# Nanobody mutants against a Clostridia HTH cro/C1-type domain-containing protein

Target sequence: MVDFGEKLKLLRKRSGLSQEQLAQRLGVTKGMVSSYETSMRMPSYPVLLKIAQLFHVSTDVLLGMESDERIDISGLTEKQKALVCDIITQFRESNG

Starting nanobody (VHH), numbered sequentially like the target: QVQLVESGGGVVQTGDSLMLSCTVSGHTLSTIAMGWFRQTPRKQREFVAAISRNGRGAIYGNSVKGRFTVSRDNAKNMVYLRMNSLKPEDTAVYFCAVVEVSLEGNIIIIKPLYWGQGTQVTVSS

Computed backbone of the complex, before any changes:
């Protein structure tokens, strides 16, 4: 899975923008763009929205939130797997 | 339209506790499962916790198990994340989400459907 900084860098390069040009469009410094692309800093939510709008992608795509979280339990004992199954049932049941 | 608003973030010290809240509107909270995720500068989204519709079932990510507790108050349309023994590694933007949770073979699948705006938590060393 590509991290946020790498994803931002790819989007910027595909659009033909320098770091300074991206910074100008986002209303931040070039140094801040560099920090986002090297994963030293996450943008604020308002800046994240501007990035999403500029590149025509959702914030979920930028943050990798559209992917399911997948947790492998094949290493658990059969007793532990049965407990997990009981827990998962509580997520799917309507007790309303 | 479902709306999710996180609050309670801030700057704290290593070892402190903090409680995040998620206000849910536009839907009856008791009919949906909820989760917490976080995003750090160095990593993609990380699963933190999920809680079943009635609050009796919970799943935690390995990095927070034993330190964080997810809970809900359906009468107030609120979901909570109590974070104890905070570490600098817990620094992130925290999001609440509506989730579907299933088990397919030996794989737990946690599918986020709707996201909140996020709240920043910063843990100083």

All structures and effects described here were predicted by a model and may not reflect real binding.

## Ile108Leu/Leu113Phe

In CDR3, Ile108 made a backbone hydrogen bond with target Ile71 and nestled among target Ile71, Ile73, Val84 and Ile88. Leu113 had no lasting contact. The mutant underperformed in silico, and the starting nanobody remained the working design. The model could not place it reliably; leucine's different branching may have suited that hydrophobic patch poorly.

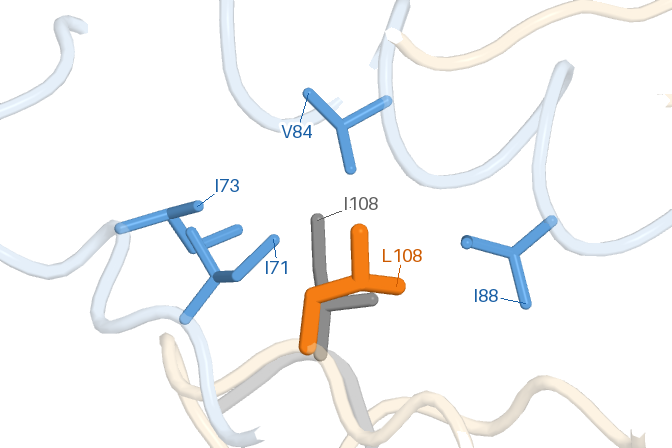
Ile108Leu overlaid on the earlier pose near target Ile71, Ile73, Val84 and Ile88, with the old side chain gray, the new one orange and the target blue. These views use one predicted model apiece and draw its polar contacts as dashes; some don't hold up in repeat predictions, and the text doesn't count them.

## Ser102Phe/Lys111Arg

CDR3 Ser102 grazed target Ile88 and Arg92, while Lys111 rested against target Asp68. These mutations were predicted to stabilize the complex and were carried forward. In a shifted pose, Phe102 lay against target Arg92 and Arg111 formed a salt bridge with Asp68. Either the larger surface or the charge pair could have helped.

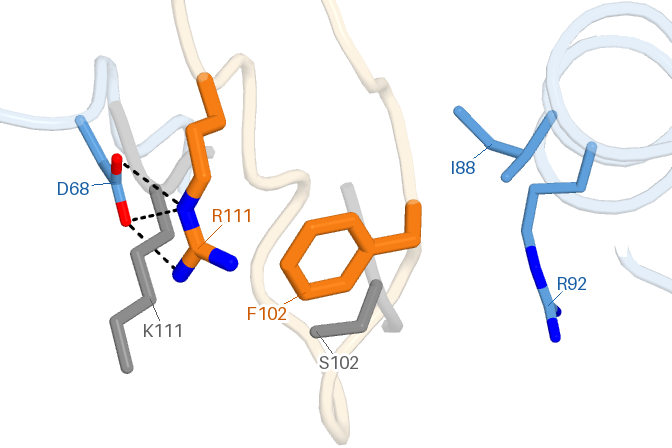
Lys111Arg and Ser102Phe with target Asp68, Ile88 and Arg92.

## Asn54Asp/Gly57Lys/Leu113Met

In CDR2, Asn54 had no steady partner and Gly57 skimmed target Ile87, Gln90 and Phe91; CDR3 Leu113 brushed target Met1. The mutant performed about as well as the working design in silico and was not kept. Lys57 leaned on the residues glycine had skimmed, but losses elsewhere, including binder Ala50's contact with target Phe91, may have offset this.

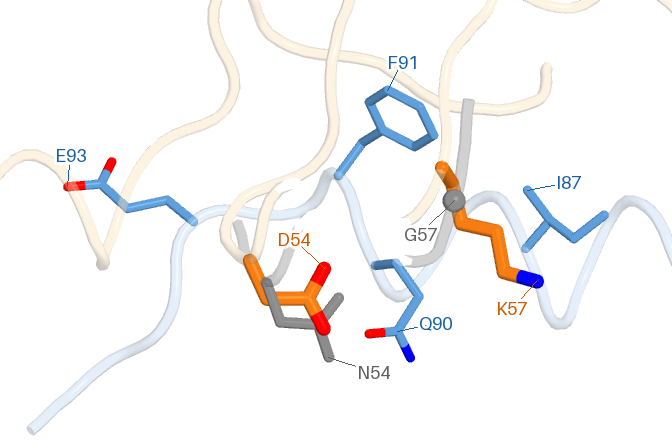
Gly57Lys and Asn54Asp with target Ile87, Gln90, Phe91 and Glu93.

## Ser52Gly/Ile59Ala/Ile107Leu/Ile110Val

CDR2 Ser52 and Ile59 touched target Phe91, with Ser52 also reaching Gln90. CDR3 Ile107 lay against target Arg70 and Asp72, and Ile110 was backbone-bonded to target Glu69. The combination was predicted to destabilize the complex severely and was dropped. No dependable pose emerged, perhaps because several side chains shrank at once.

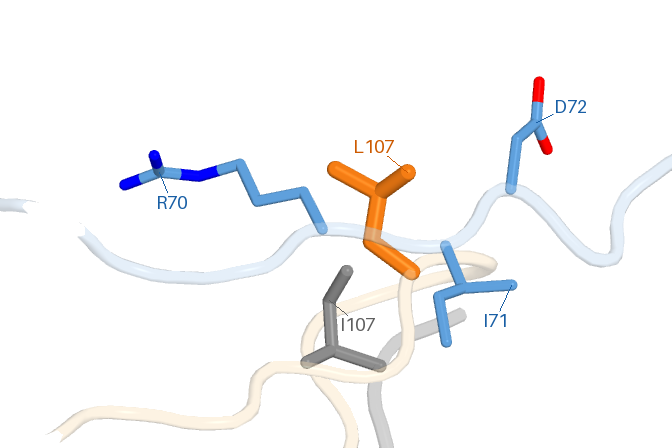
Ile107Leu with target Arg70, Ile71 and Asp72.

## Ser52Thr/Ile110Gly

Ser52 sat against target Gln90 and Phe91, and Ile110 paired with target Glu69 in a strand. This mutant underperformed by a wide margin in silico and was discarded. Its placement was uncertain. Glycine favors strands much less than isoleucine does and may have loosened the pairing, though Thr52 could also have contributed.

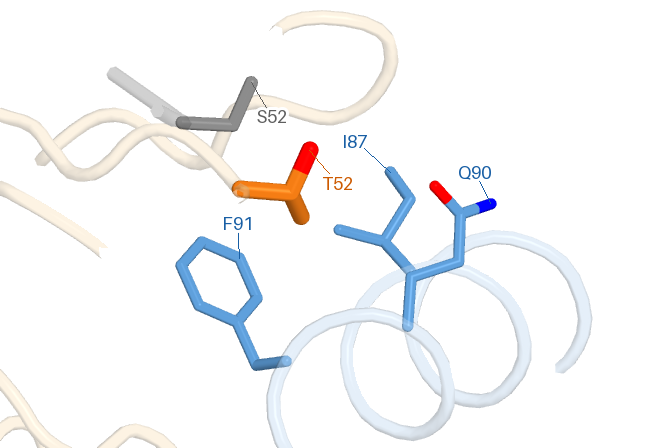
Ser52Thr with target Ile87, Gln90 and Phe91.

## Asn54Tyr/Glu100Trp/Glu104Arg/Arg111Ser

Asn54 and CDR3 Glu100 lacked stable contacts, Glu104 grazed target Arg70, and Arg111 bridged to target Asp68. Outperforming the working design in silico, this mutant replaced it.

The pose shifted, and Trp100 settled on target Lys7, Leu10 and Leu11 while hydrogen-bonding to Glu93. Arg104 formed salt bridges with target Asp3 and Glu6, Ser111 hydrogen-bonded to target Lys7 and Asp68, and Tyr54 stayed unengaged. Covering the N-terminal helix with an aromatic ring and matching nearby acidic residues probably helped.

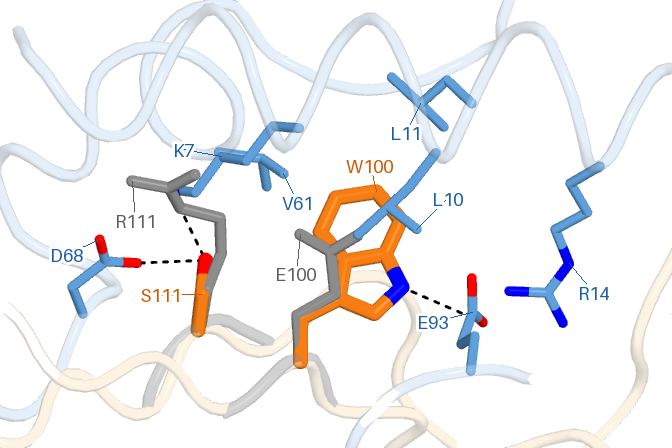
Glu100Trp and Arg111Ser, with the old binder overlaid on the new pose, near target Lys7, Leu10, Leu11, Arg14 and Asp68.

## Ser52His/Val98Asp/Ile107Val/Leu113Val

Ser52 touched target Gln90 and Phe91, and CDR3 Val98 brushed target Arg14. Ile107 contacted target Arg70 and Asp72, and Leu113 now reached target Leu11 and Val57. Predicted stability was essentially unchanged, so the working design stayed. Asp98 gained a salt bridge with target Arg14 and His52 moved to target Ile87, but both new valines made less contact, possibly cancelling any benefit.

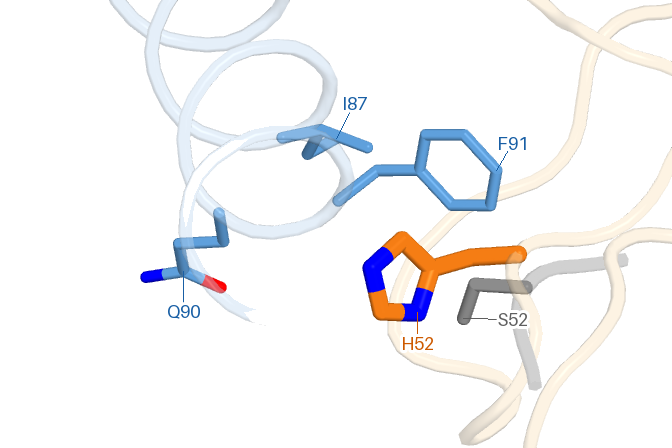
Ser52His with target Ile87, Gln90 and Phe91.

## Ala33Asp/Phe102Arg/Leu113Phe

CDR1 Ala33 touched target Phe91, Phe102 touched target Leu10, and Leu113 lay on target Leu11 and Val57. The mutations were predicted to stabilize the complex and entered the working design.

Asp33 kept the Phe91 contact. Arg102 bridged to target Asp3 and Asp68 despite the like charge of nearby Lys7, and Phe113 spread over target Lys7, Leu10 and Val61. Leu113Phe had also been in the first mutant, so its value may have depended on the new pose or the accompanying mutations.

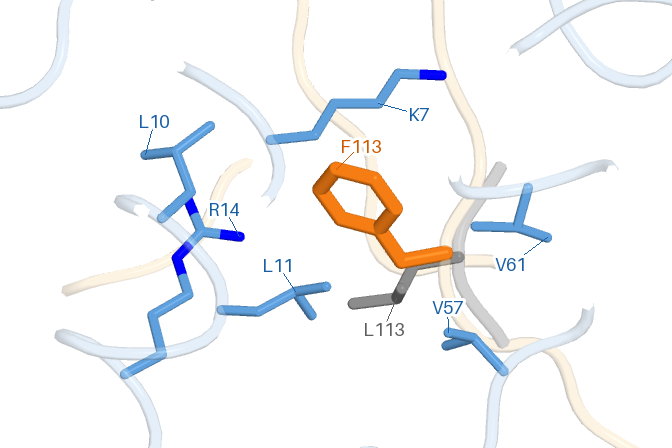
Leu113Phe with target Lys7, Leu10, Leu11, Arg14, Val57 and Val61.

## Ala50Asn/Ile107Lys/Ile108Phe

CDR2 Ala50 abutted target Phe91, Ile107 lay by target Arg70 and Asp72, and Ile108 contacted target Ile73, Val84 and Ile88. In silico, the mutant underperformed badly and was set aside. The model found no convincing arrangement. Crowding at positions 50 and 108, or repulsion between Lys107 and target Arg70, could explain this.

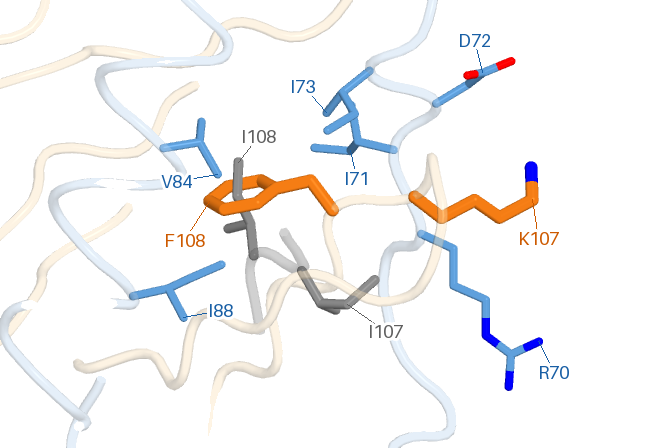
Ile108Phe and Ile107Lys with target Arg70, Ile71, Asp72, Ile73, Val84 and Ile88.

## Trp100Asp/Asn106Asp/Ser111Arg

Trp100 covered target Asp3, Glu6, Lys7 and Leu10. CDR3 Asn106 was backbone-bonded to target Ile73, and Ser111 hydrogen-bonded to target Lys7 and Asp68. A large predicted destabilization ruled this mutant out. Asp106 and Arg111 made salt bridges with target Lys81 and Asp68, respectively, but Asp100 lost hold of the helix and Arg111 neared the positive target Lys7 and Arg70. Those costs likely outweighed the new bridges.

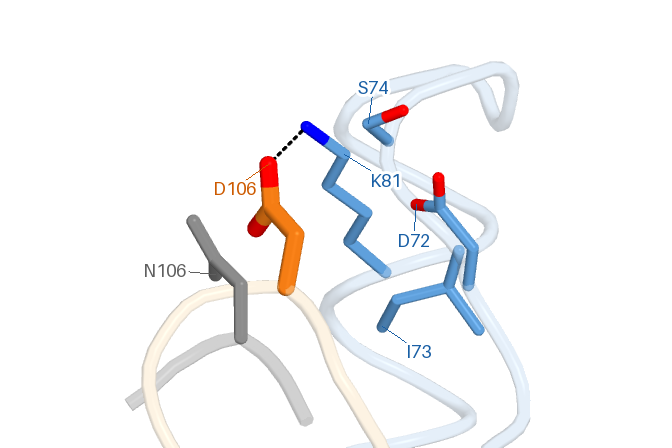
Asn106Asp with target Asp72, Ile73, Ser74 and Lys81.

## Ala50Val/Val101Arg

Ala50 and CDR3 Val101 both rested against target Phe91. The pair was predicted to destabilize the complex greatly and was not adopted. No reliable pose was obtained, suggesting that the space around the ring could not accept the added bulk or charge.

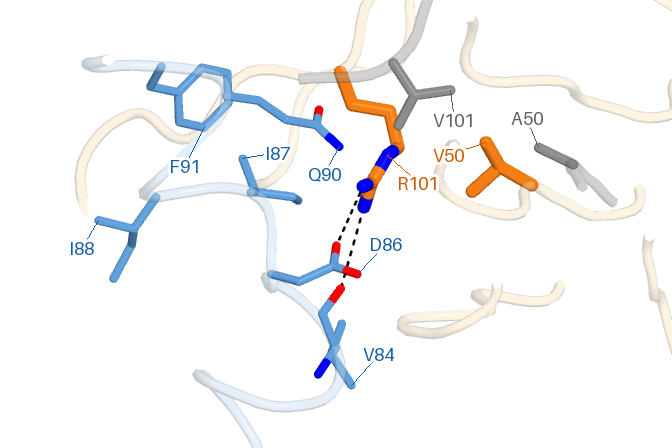
Val101Arg and Ala50Val with target Val84, Asp86, Ile87, Ile88, Gln90 and Phe91.

## Arg53Ser/Arg56Ser/Ile107Leu/Ser111Gln

In CDR2, Arg53 hydrogen-bonded to target Ser94 and the Arg92 backbone, and Arg56 lay along target Gln90. Ile107 touched target Arg70 and Asp72, while Ser111 bonded to target Lys7 and Asp68. The mutant heavily underperformed the working design in silico and was dropped. Ser53 and Gln111 lost their predecessors' hydrogen bonds, and Leu107 kept only Asp72. A new backbone bond from Ser56 to Gln90 apparently could not compensate.

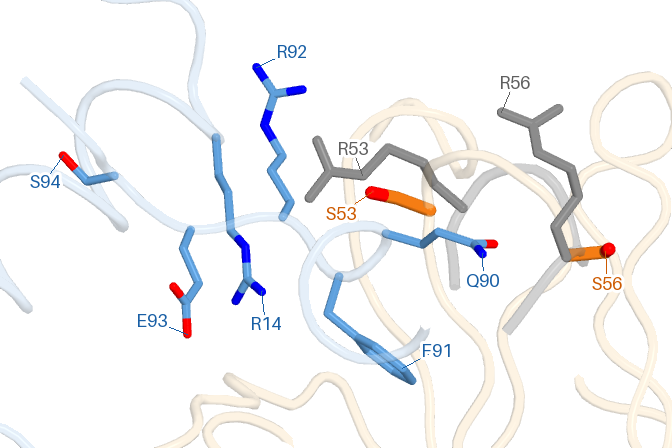
Arg53Ser and Arg56Ser near target Gln90, Phe91, Arg92, Glu93 and Ser94.

## Arg53His/Pro112Arg

Arg53 bonded to target Arg92 and Ser94, and CDR3 Pro112 touched target Ser67. The predicted complex was much less stable, leaving the working design unchanged. Arg112 bridged to target Glu66 and Glu69, but His53 only brushed the target, and binder Arg56 and Ile59 lost contacts. Histidine may have been too short to replace arginine.

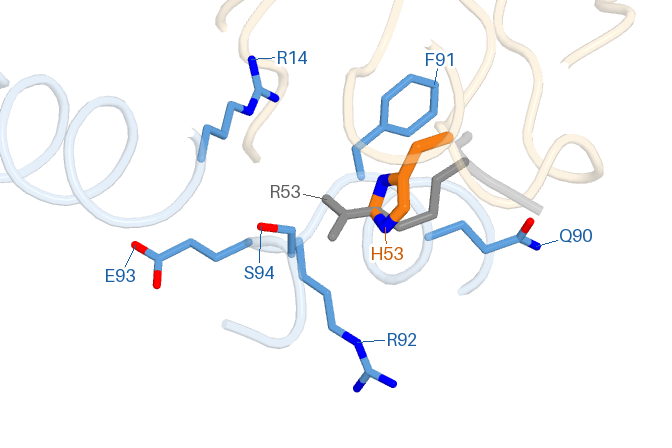
Arg53His near target Gln90, Phe91, Arg92, Glu93 and Ser94.

## Trp100Glu/Arg102Ser/Ser111Lys/Phe113Leu

Trp100 and Phe113 lay on the target's N-terminal helix, Arg102 bridged to target Asp3 and Asp68, and Ser111 bonded to target Lys7 and Asp68. Restoring the starting residues was predicted to destabilize the complex sharply, and the mutant was discarded. The pose moved, Glu100 and Leu113 disengaged, and the salt bridges vanished, suggesting that these positions together held the helix.

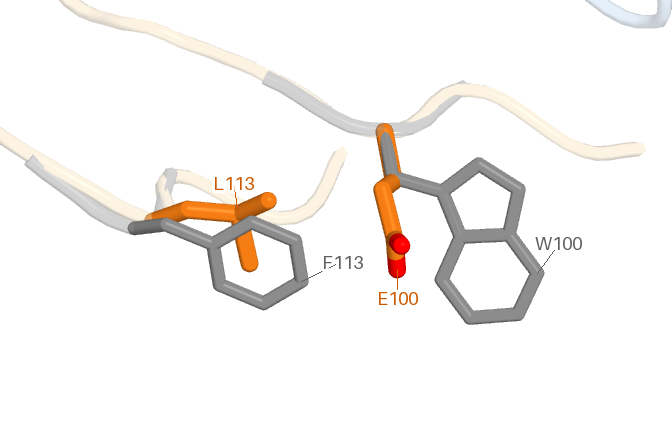
Trp100Glu and Phe113Leu, with the old binder overlaid on the new pose and no target residue close enough to draw.

## Ile32Ser/Pro112Leu

CDR1 Ile32 leaned on target Arg14, and Pro112 on target Ser67. This mutant outperformed the working design in silico and took its place. Both new side chains touched the target only lightly, so their contacts did not explain the gain. Elsewhere, framework Phe37 and Arg45 engaged target Glu69, and the Val99 backbone bonded to target Arg14. Removing proline may have let CDR3 settle differently.

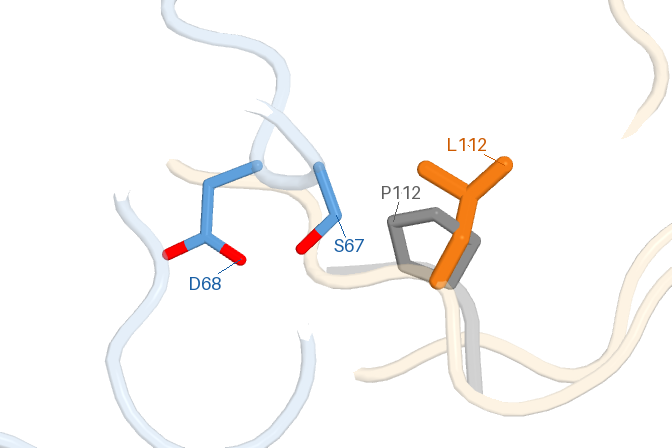
Pro112Leu with target Ser67 and Asp68.

## Ile107Asp/Ile110Tyr

Ile107 contacted target Arg70 and Asp72, and Ile110 was backbone-bonded to target Glu69. The mutations were predicted to be strongly destabilizing and were not kept. The pose was unresolved; aspartate is a poor strand former and could repel Asp72, while tyrosine may have been too bulky.

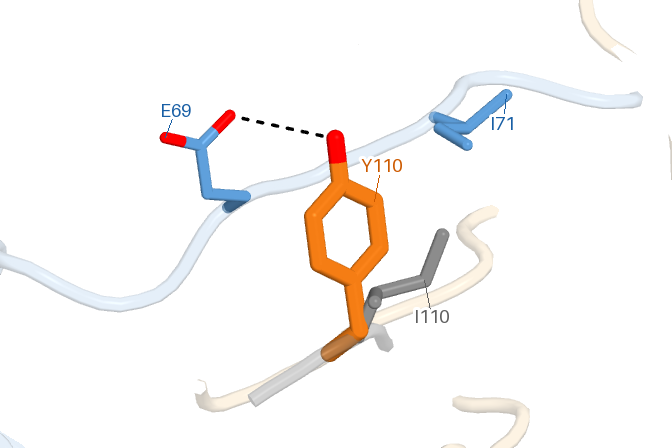
Ile110Tyr with target Glu69 and Ile71.

## Ile107Tyr/Ile109Ser

Ile107 lay across target Arg70 and Asp72, with CDR3 Ile109 against target Asp68. Substantial underperformance in silico left the working design in place. The model could not dock the mutant with confidence, perhaps because losing these beta-branched residues weakened the CDR3 strand.

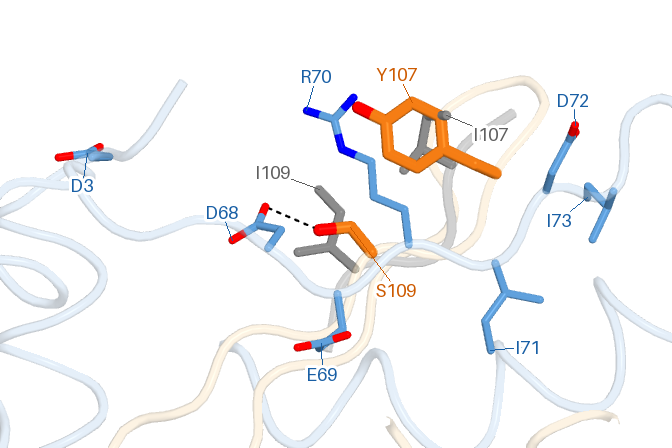
Ile107Tyr and Ile109Ser near target Asp68, Glu69, Arg70, Ile71 and Asp72.

## Ser32Ile/Arg102Glu

Ser32 grazed target Arg14, and Arg102 bridged to target Asp3 and Asp68. The mutant was predicted to destabilize the complex markedly and was set aside. Ile32 still only grazed Arg14, while Glu102 lost the bridges and touched target Val2. Reversing the charge beside these aspartates was the likelier cause, although the framework contacts with target Glu69 also disappeared.

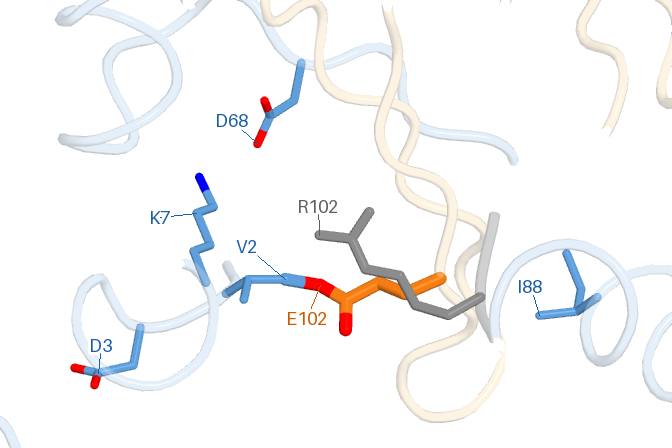
Arg102Glu with target Val2, Asp3, Lys7, Asp68 and Ile88.

## Arg53Tyr/Ile108Phe/Phe113Leu/Tyr114Ile

Arg53 now bridged to target Glu93, and Ile108 touched target Ile73 and Val84. Phe113 contacted target Lys7, Leu11 and Val61, while CDR3 Tyr114 lay on target Leu11 and Val57 and bonded to the Phe55 backbone. In silico the mutant underperformed severely, and it was dropped.

Tyr53 traded the bridge for contact with target Arg92, and Phe108 shifted toward target Ile71 and Ile88. Leu113 reached only target Leu10, and Ile114 disengaged. Losing both aromatic rings around Leu11 probably contributed.

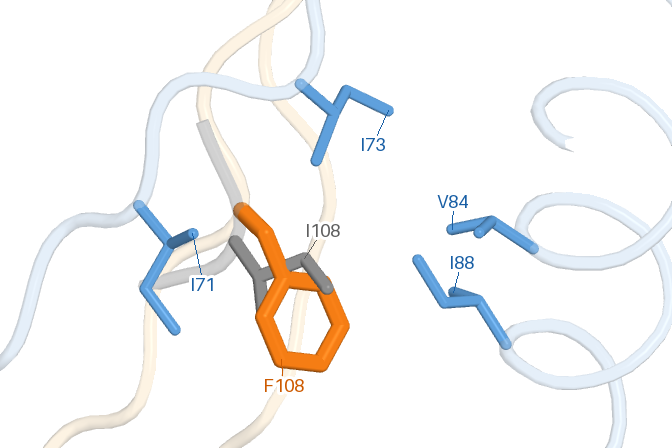
Ile108Phe with target Ile71, Ile73, Val84 and Ile88.

## Final design and target preferences

The best design carried Ile32Ser/Ala33Asp/Asn54Tyr/Glu100Trp/Ser102Arg/Glu104Arg/Lys111Ser/Pro112Leu/Leu113Phe. It far outperformed the starting nanobody in silico, with a confidently predicted interface.

Final sequence: QVQLVESGGGVVQTGDSLMLSCTVSGHTLSTSDMGWFRQTPRKQREFVAAISRYGRGAIYGNSVKGRFTVSRDNAKNMVYLRMNSLKPEDTAVYFCAVVWVRLRGNIIIISLFYWGQGTQVTVSS

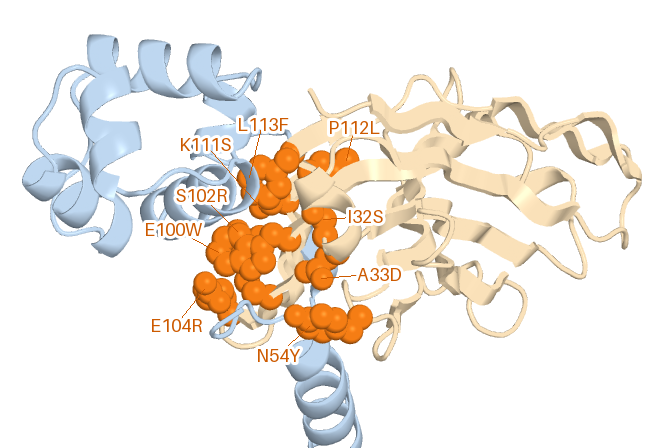
The final complex, with the target pale blue, the binder pale orange and side chains differing from the start as orange spheres.

Mutations were always tested in groups, so single-position preferences remain inferences. The predictions favored a CDR3 strand in which Asn106, Ile108 and Ile110 paired with the backbone of target Ile73, Ile71 and Glu69. Isoleucine suited binder positions 107 to 110, with valine apparently tolerated at 107. Around target Phe91, they favored compact nonpolar residues at binder positions 50 and 101.

On the target's N-terminal helix and neighboring Val57 and Val61, the predictions favored aromatic Trp100, Phe113 and Tyr114. They also favored Arg102 and Arg104 facing target Asp3, Arg53 reaching target Glu93, and a small hydrogen-bonding Ser111 between target Lys7 and Asp68.

Changes to avoid, by these predictions, were acidic residues at binder positions 100 or 102, replacing Arg53, adding bulk at 50 or 101, and disrupting the isoleucine strand. New salt bridges did not rescue mutants that gave up these features.